The target was a fervidolysin-like N-terminal prodomain domain-containing protein from the Parcubacteria group.

Target sequence: MPTPNGWVSGDVIIFFKKNISEERIKTIISEFWLQIVSSPESPGGMYWLEVPPGTEQEWISRLNNLAEVDQAYPNKYLEEQ

Starting antibody Fv, with its heavy (HC) and light (LC) chains each numbered sequentially: VH: EVQLQQSGPELVKPGASVKMSCKASGYTSTIHQYHWNKQSHGKSLEWIGYIIPLIDMTGYNHKFKGKATLTVDKSSSTAYMDVRTLTSEDSAVYYCGRPESDYFAYWGQGTTLTVSS VL: DVLMTQTPLSLPVSLGDQASISCRSSQTVLSKTGISLLEWYLQKPGQSPKLLIYKASNRASGVPDRFSGSGSGTDFTLKISRVEAEDLGVYYCFQGHQLPYTFGGGTKLEIK

Predicted complex (target, then binder):
Amino acid sequence: MPTPNGWVSGDVIIFFKKNISEERIKTIISEFWLQIVSSPESPGGMYWLEVPPGTEQEWISRLNNLAEVDQAYPNKYLEEQ
Amino acid sequence: EVQLQQSGPELVKPGASVKMSCKASGYTSTIHQYHWNKQSHGKSLEWIGYIIPLIDMTGYNHKFKGKATLTVDKSSSTAYMDVRTLTSEDSAVYYCGRPESDYFAYWGQGTTLTVSS
Amino acid sequence: DVLMTQTPLSLPVSLGDQASISCRSSQTVLSKTGISLLEWYLQKPGQSPKLLIYKASNRASGVPDRFSGSGSGTDFTLKISRVEAEDLGVYYCFQGHQLPYTFGGGTKLEIK
């Protein structure tokens, strides 16, 4: 269910730096007690994570501070213009 | 093997504060989180909150927001919980817990807090 | 908050009996991939809780195979096929899907 600003509830989109192994990435996510909804097929690709509903902004802010993380984003609706 | 050693029992007066500790040993602290649970005598467990040292993130059960404050000393791998403005309803055993993957794999032995006038 | 309701509150048994404990959540505890974020713990007197089952049906390391968990979404069951003396204590279910995380009220497994 989307948040008031169009974010999908419980979703975080995250990219890790290319030099971070898949094994290391899965360890990081597991140590944070987060669920992987979707993993990429290639290094540097998109992970779709599940966080507890209502915690998306805090998780995004904190994950963007990790050295292993390239960028974390909210999941938003695509809108046609 | 991970061990969580909690501080000893506390007997305190109403209105005071208490700070209890949970020291982790058995591996380096890099990407770990600590959870705290309360168990009043003869009752179920209540989840208080968590702290994740690496990213300096906390989350609280709304029932304990303003009552409990979670901190961590990364250099000593020790988590702390400060419980303020104590009443008899705060008398309980407090457990620290540490997830391994998807569940609470490790629990401290508990700290018994008694609030008595 | 997700309310976790356990039944029965007390379960008297004879050693060797099968025991069955129910846990019902007021809201789904399914992740987006259909995994029930539901755990079972046993607490013996004077001890910390000990994990038995995670993700509704997976036994934790060192837990005997007489323990089994089942259910999905909102209705969960813990079964003990042959109760032994070491199994006595209070069983708690726990949901880790939504904040605040919540425990059930407990089921005391005790001798008749």
């Amino acid at each position: 269910m989307p948040t008031p600003n169009g974010w999908v509830s419980g979703d975080v989109i995250i990219f890790f730096k290319k030099n971070i192994s898949e094994e290391r990435i899965k360890t990081i996510i597991s140590e944070f007690w987060l669920q992987i909804v979707s993993s990429p097929e290639s290094p540097g690709g998109m992970y779709w994570l599940e966080v507890p509903p209502g915690t998306e902004q805090e998780w995004i802010s904190r994950l963007n501070n990790l050295a292993e993380v390239d960028q974390a984003y909210p999941n938003k609706y695509l809108e046609e213009q | 093997e991970v061990q969580l050693q909690q501080s000893g029992p506390e007997l305190v007066k109403p209105g005071a504060s208490v700070k209890m500790s949970c020291k982790a040993s058995g591996y380096t602290s890099t990407i770990h989180q600590y959870h705290w649970n309360k168990q009043s005598h003869g009752k179920s467990l209540e989840w208080i909150g968590y702290i994740i040292p690496l990213i300096d993130m906390t989350g609280y059960n709304h029932k304990f927001k303003g009552k409990a404050t979670l901190t961590v000393d990364k250099s000593s791998s020790t988590a702390y919980m400060d419980v303020r403005t104590l009443t008899s309803e705060d008398s309980a055993v407090y457990y620290c817990g540490r997830p391994e993957s998807d569940y609470f794999a490790y629990w401290g032995q508990g700290t018994t807090l008694t609030v008595s006038s | 908050d997700v309310l976790m309701t356990q039944t029965p509150l007390s379960l008297p048994v004879s050693l060797g009996d099968q025991a069955s404990i129910s846990c019902r959540s007021s809201q789904t505890v399914l992740s987006k991939t259909g995994i029930s974020l539901l755990e079972w713990y046993l607490q013996k007197p004077g001890q910390s809780p000990k994990l038995l089952i995670y993700k509704a049906s997976n036994r934790a390391s060192g837990v005997p195979d007489r323990f089994s968990g089942s259910g999905s979404g909102t209705d969960f069951t813990l079964k003990i096929s042959r109760v032994e003396a070491e199994d006595l204590g209070v069983y708690y279910c726990f949901q880790g899907h939504q904040l605040p995380y919540t425990f059930g009220g407990g089921t005391k497994l005790e001798i008749k």

Every structure and every verdict on binding here came from computation, not measurement.

## Design 1

If tested, LC S31T with LC K32R would be expected to fall behind the starting design. LC Arg32 kept the lysine's salt bridge to target Asp11 and its hydrogen bonds to Ser9 and Glu50, but no longer lay against Gly10 and Val37. LC Thr31, like the serine, only grazed the target. Keeping the charge may not have been enough without the lysine's fit.

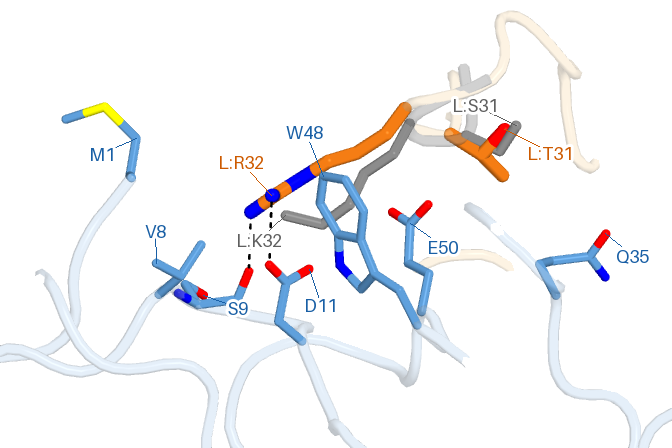
LC K32R and S31T near target Ser9, Asp11, Gln35 and Glu50, with old side chains in gray, new ones in orange and target residues in blue. These views use one predicted model apiece and draw its polar contacts as dashes; only those that persist from model to model count as bonds in the text.

## Design 2

The variant with HC I31M and HC I55M was predicted to be a worse binder than the current lead, still the starting design. HC Met31 touched target Ile28, Glu31 and Phe32 as before. HC Met55 retained target Phe32, Trp59, Arg62 and Leu66 and also reached Leu63. These contacts did not explain the setback, although flexible methionine generally costs more to hold in place than branched isoleucine.

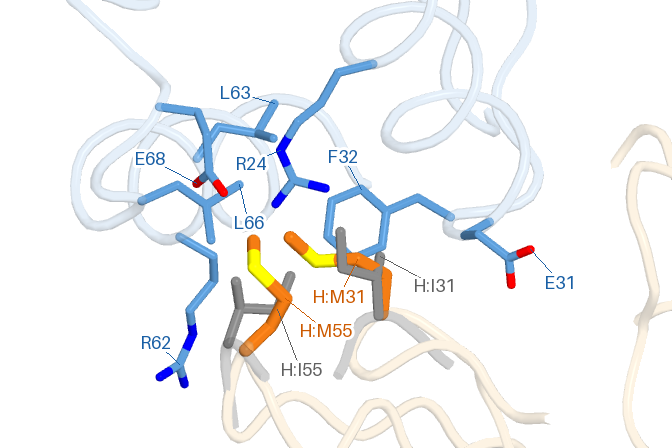
HC I31M and I55M with target Glu31, Phe32, Arg62, Leu63 and Leu66.

## Design 3

With HC D56E and HC D102P, predicted binding deteriorated. HC Glu56 preserved the backbone hydrogen bond to target Arg62, while HC position 102 traded faint contacts with target Trp33 and Gln35 for one with Ser30. Farther away, LC Leu37 lost target Gln35 and LC Leu99 lost target Pro52, suggesting that the binder sat differently.

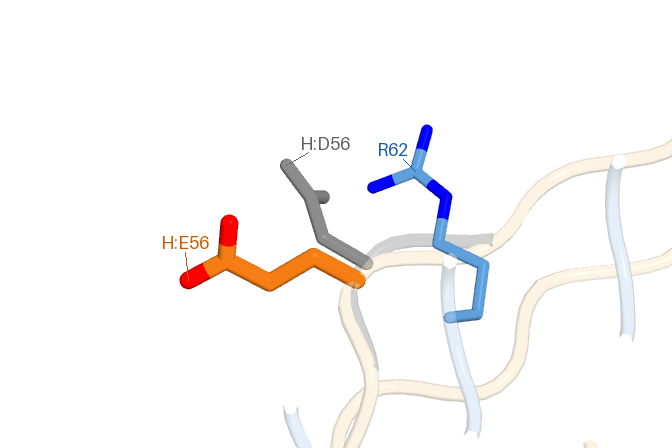
HC D56E beside target Arg62.

## Design 4

HC M57E with HC D102F was predicted to come out far behind the current lead. The variant could not be placed reliably on the target, so its contacts were unknown. HC Met57 had rested on target Glu58, Trp59 and Arg62, and a carboxylate there may have been repelled by that glutamate. The bulky HC Phe102 could also have been responsible.

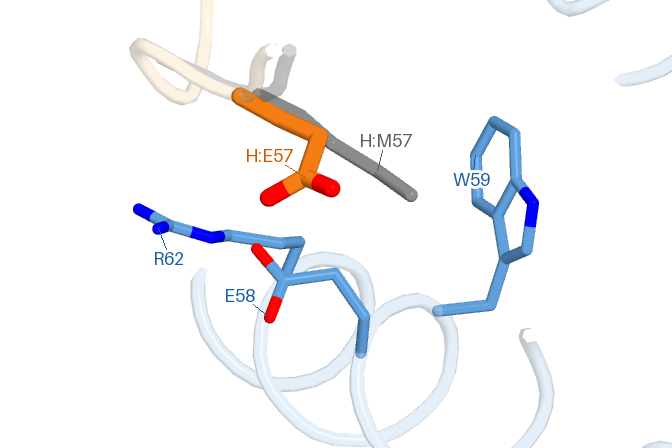
HC M57E laid onto the earlier design's pose, near target Glu58, Trp59 and Arg62.

## Design 5

The variant with HC T30D and HC F104L was a better predicted binder than the current lead, and both swaps were carried forward. HC Thr30 had made no lasting contact, whereas the aspartate formed a salt bridge with target Arg24, despite lying near the like charge of target Glu68. HC Leu104 sat against target Trp33, as the phenylalanine had. The new ion pair was a plausible source of the gain, but neither swap was tried alone.

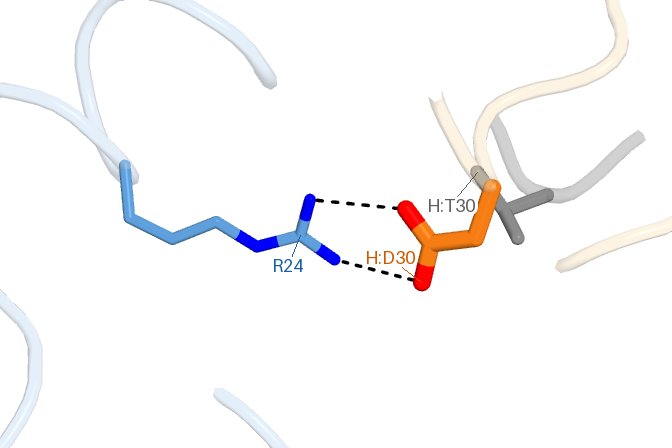
HC T30D beside target Arg24.

## Design 6

With HC E100H and LC G96Y, predicted binding improved, and this design became the current lead. LC Gly96 had offered the target no steady contact, but tyrosine brought an aromatic ring against target Trp33. HC His100 only brushed target Glu31. Elsewhere, LC His97 gained contact with target Pro53, and HC Ser29 lost a hydrogen bond to target Glu31. Fuller burial of the tryptophan may have helped, as may the removal of an acid near a target glutamate.

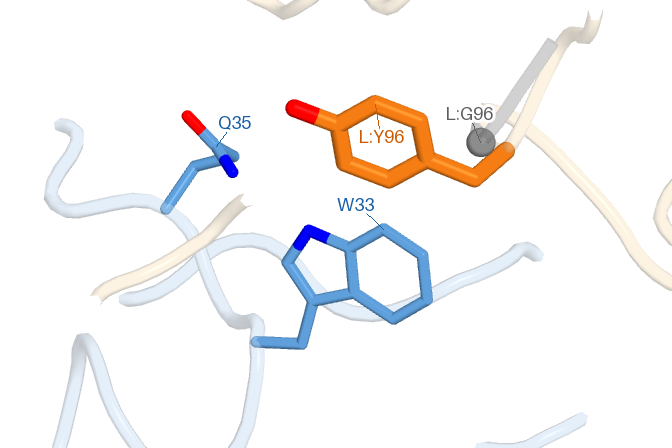
LC G96Y with target Trp33 and Gln35.

## Design 7

In a test, HC I55M with LC S31Y would be expected to trail the current lead by a wide margin. HC Met55 reached target Leu63 but gave up Trp59 and Leu66, two of the isoleucine's hydrophobic partners. LC Tyr31 pressed on target Gln35 and Glu50, while neighboring LC Lys32 lost its packing against target Gly10 and Glu50. LC Leu99 also left target Thr55. The new contacts apparently came at the expense of more useful ones.

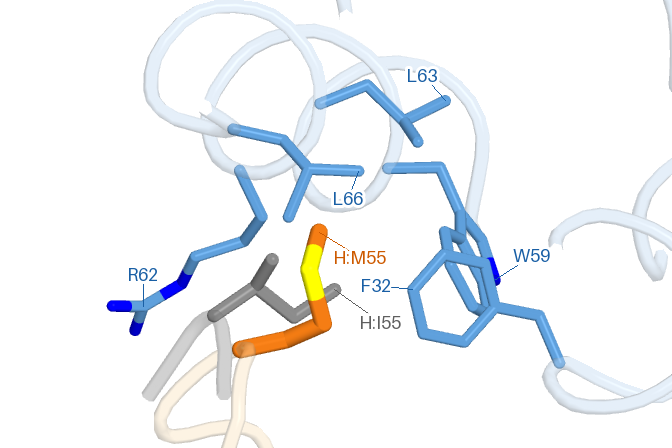
HC I55M among target Phe32, Trp59, Arg62, Leu63 and Leu66.

## Design 8

HC I55G with HC S101N gave a far worse predicted binder than the current lead. Lacking a side chain, HC Gly55 lost all the isoleucine's packing against target Phe32, Trp59, Arg62 and Leu66. HC Asn101, like the serine, made only glancing contact. The salt bridge from HC Asp30 to target Arg24 also disappeared. Uncovering the hydrophobic patch seemed the likeliest cause, though it was not tested separately.

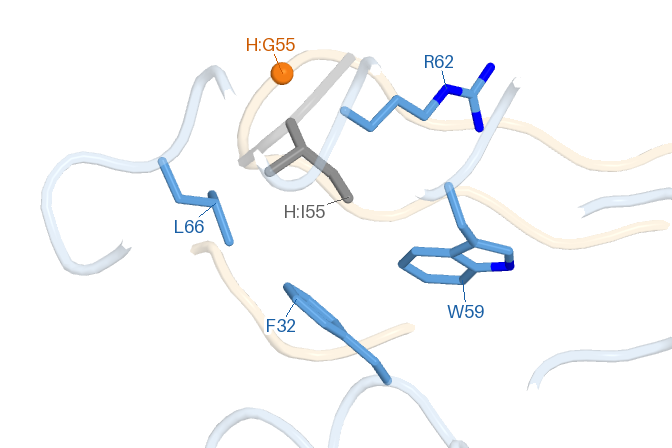
HC I55G facing target Phe32, Trp59, Arg62 and Leu66.

## Design 9

With HC S29T and LC L99I, predicted binding held steady, and the current lead was kept. HC Thr29 met target Glu31 more loosely than the serine had, while HC Arg98 gained a salt bridge to that residue. LC position 99 shifted from target Thr55 to Pro52. These conservative swaps seemed to exchange contacts of similar worth.

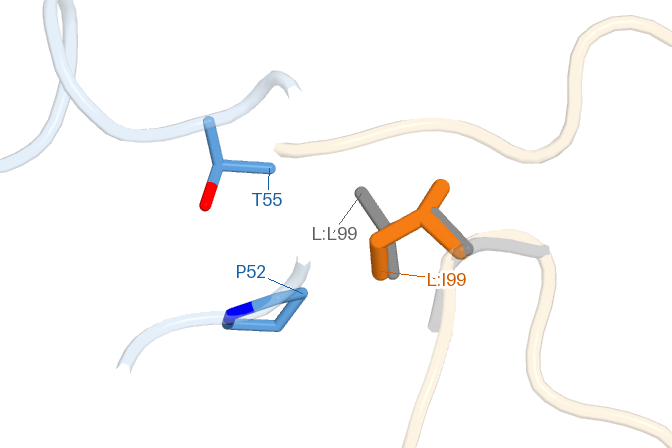
LC L99I with target Pro52 and Thr55.

## Design 10

HC H35R with LC F94L was expected to come out behind the current lead. Both original rings had lain against target Trp33. HC Arg35 maintained that contact, but the smaller LC Leu94 hardly reached it, and HC Asp102 lost its backbone hydrogen bond to the same residue. Two rings probably suited the tryptophan better than a long cation and an aliphatic side chain.

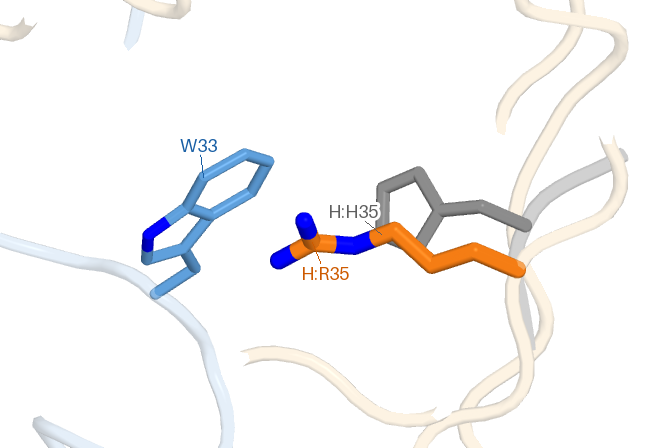
HC H35R beside target Trp33.

## Design 11

The variant with HC D56G and LC K32R was modelled as a worse binder than the current lead. In that lead, HC Asp56 made both a salt bridge and a backbone hydrogen bond to target Arg62, and glycine kept only the latter. LC Arg32 still paired with target Asp11 but lost the lysine's packing against Gly10 and Glu50. Either loss could have mattered.

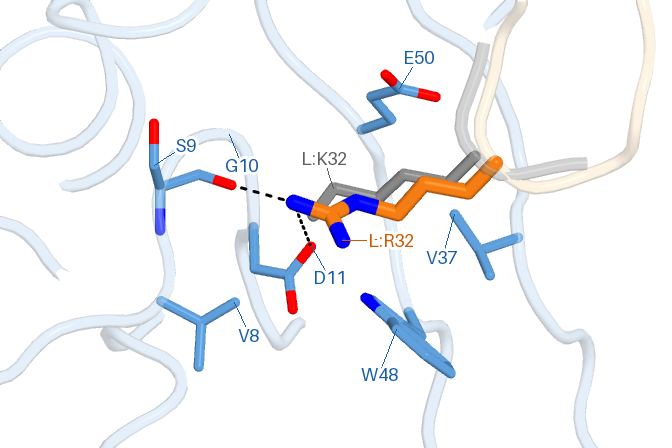
LC K32R with target Ser9, Gly10, Asp11, Val37 and Glu50.

## Design 12

With HC M57Y and LC Y101I, predicted binding deteriorated sharply. HC Tyr57 touched target Glu58, Trp59 and Arg62, just as the methionine had. LC Tyr101, however, had covered target Trp33 and Pro52, and isoleucine retained only a faint touch on the tryptophan. This pointed to the missing LC ring, without excluding a poorer fit at HC position 57.

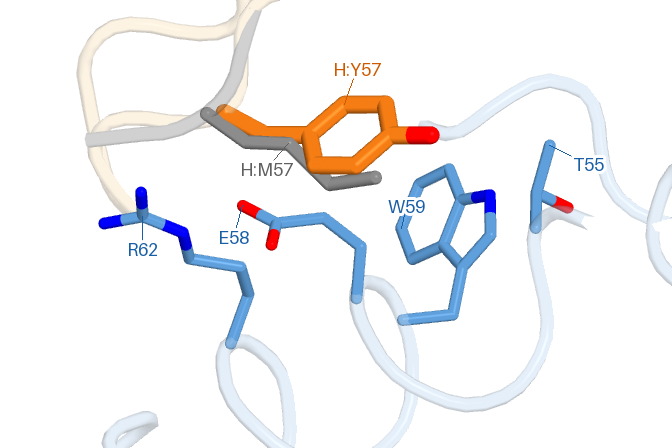
HC M57Y near target Thr55, Glu58, Trp59 and Arg62.

## Design 13

If tested, HC D56W with LC K32Q would be expected to lag the current lead. Each swap removed a salt bridge. HC Trp56 held target Arg62 through its backbone alone, and neutral LC Gln32 offered target Asp11 only a hydrogen bond, while losing Ser9 and Gly10. Poorer charge complementarity was a reasonable explanation.

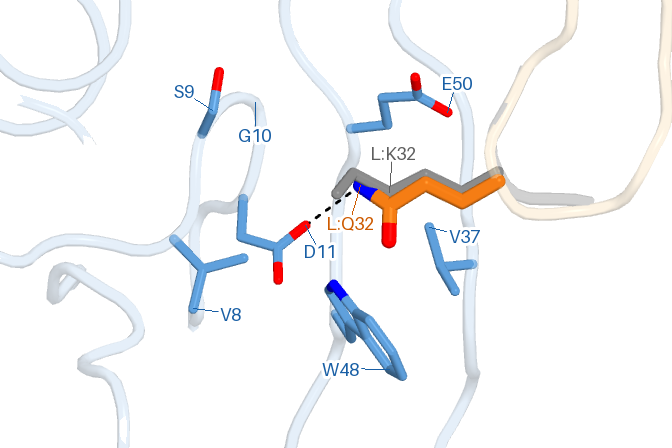
LC K32Q near target Ser9, Gly10, Asp11, Val37 and Glu50.

## Design 14

HC S29H with LC S31H made a worse predicted binder than the current lead. HC His29 lost the serine's contact with target Glu31. LC His31 settled against target Gln35 and Glu50, and beside it LC Lys32 lost target Gly10 and exchanged its backbone hydrogen bond to Glu50 for a salt bridge. As with tyrosine earlier, a ring at LC position 31 appeared to disturb the lysine.

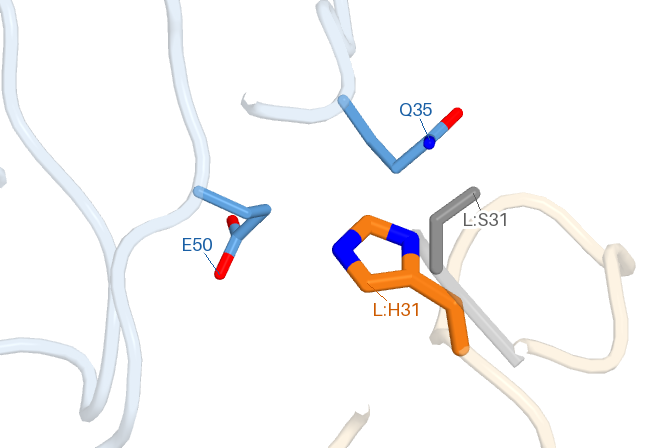
LC S31H with target Gln35 and Glu50.

## Design 15

With HC P99V and HC Y103K, predicted binding improved, and both swaps entered the current lead. HC Pro99 had only skimmed target Glu31 in the preceding lead, whereas valine joined the side chains around target Trp33. HC Lys103 remained as marginal a contact as the tyrosine, and HC His100 gained a hydrogen bond to target Glu31. Replacing proline may have let the loop settle more closely, though the added positive charge could also have suited this acidic target.

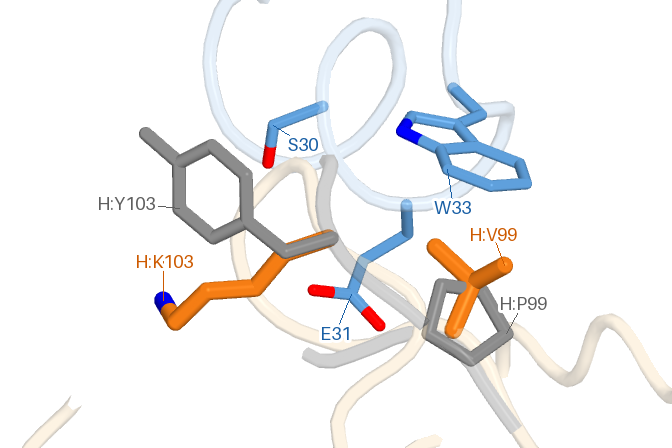
HC P99V and Y103K near target Ser30, Glu31 and Trp33.

## Design 16

HC D30T with LC H97K was expected to come out level with the current lead, which stayed in place. Restoring HC Thr30 reduced the salt bridge with target Arg24 to a hydrogen bond, but removed the like charge near target Glu68. LC Lys97 exchanged the histidine's contact with target Pro53 for a salt bridge to Glu50. Gains and losses may have cancelled, or each may have been small.

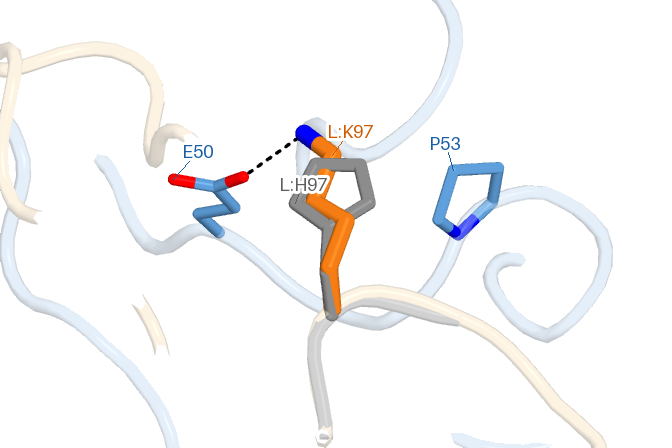
LC H97K with target Glu50 and Pro53.

## Design 17

The variant with HC Q33N and LC T33I was predicted to be about as good a binder as the current lead, and was not adopted. HC Gln33 had hydrogen-bonded to the target backbone at Glu31 and Phe32, but the shorter asparagine reached only the first. LC Ile33 lay against target Val37 as the threonine had. New contacts elsewhere, including HC Tyr50 with target Trp59, may have compensated.

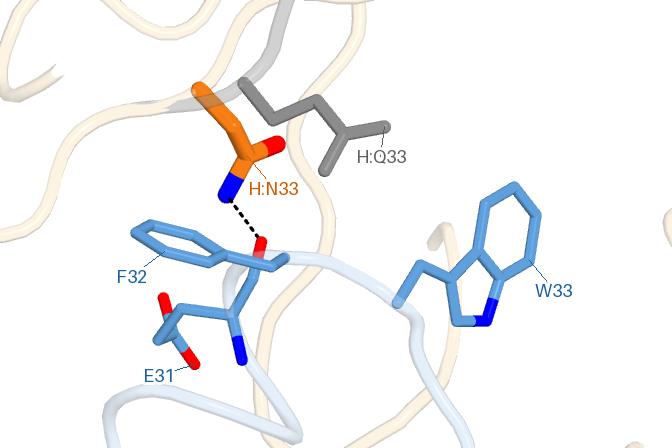
HC Q33N near target Glu31, Phe32 and Trp33.

## What the predictions favored

Design 15 was the best overall, with predicted binding far better than at the start. It carried HC T30D, P99V, E100H, Y103K and F104L, together with LC G96Y.

Final sequence: VH: EVQLQQSGPELVKPGASVKMSCKASGYTSDIHQYHWNKQSHGKSLEWIGYIIPLIDMTGYNHKFKGKATLTVDKSSSTAYMDVRTLTSEDSAVYYCGRVHSDKLAYWGQGTTLTVSS VL: DVLMTQTPLSLPVSLGDQASISCRSSQTVLSKTGISLLEWYLQKPGQSPKLLIYKASNRASGVPDRFSGSGSGTDFTLKISRVEAEDLGVYYCFQYHQLPYTFGGGTKLEIK

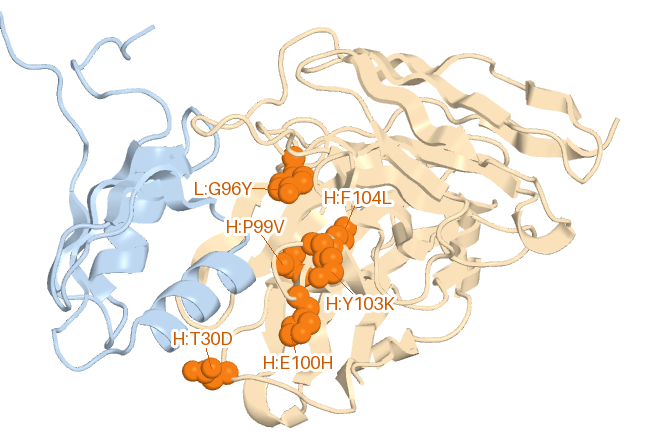
The final complex, with the target in pale blue, the binder in pale orange and the side chains that differ from the start as orange spheres.

Because swaps came in pairs, the preferences of single positions remained inferences. Above all, the predictions favored enclosing target Trp33 with rings at HC His35 and LC Phe94, Tyr96 and Tyr101, and with aliphatic side chains at HC Val99 and Leu104. Every improvement included a swap in this group. The patch formed by target Phe32, Trp59 and Leu66 was best served by branched hydrophobic residues at HC positions 31, 52, 54 and 55, with methionine at 57.

Around these patches, the predictions favored lysine at LC position 32, which combined close packing with a salt bridge to target Asp11, and aspartate at HC position 56, beside target Arg62. They tolerated alternatives at HC positions 30 and 33 and LC positions 33, 97 and 99. They disfavored designs that replaced HC Ile55, HC Met57 or LC Lys32, enlarged LC Ser31, or removed the rings at HC position 35 and LC positions 94 and 101.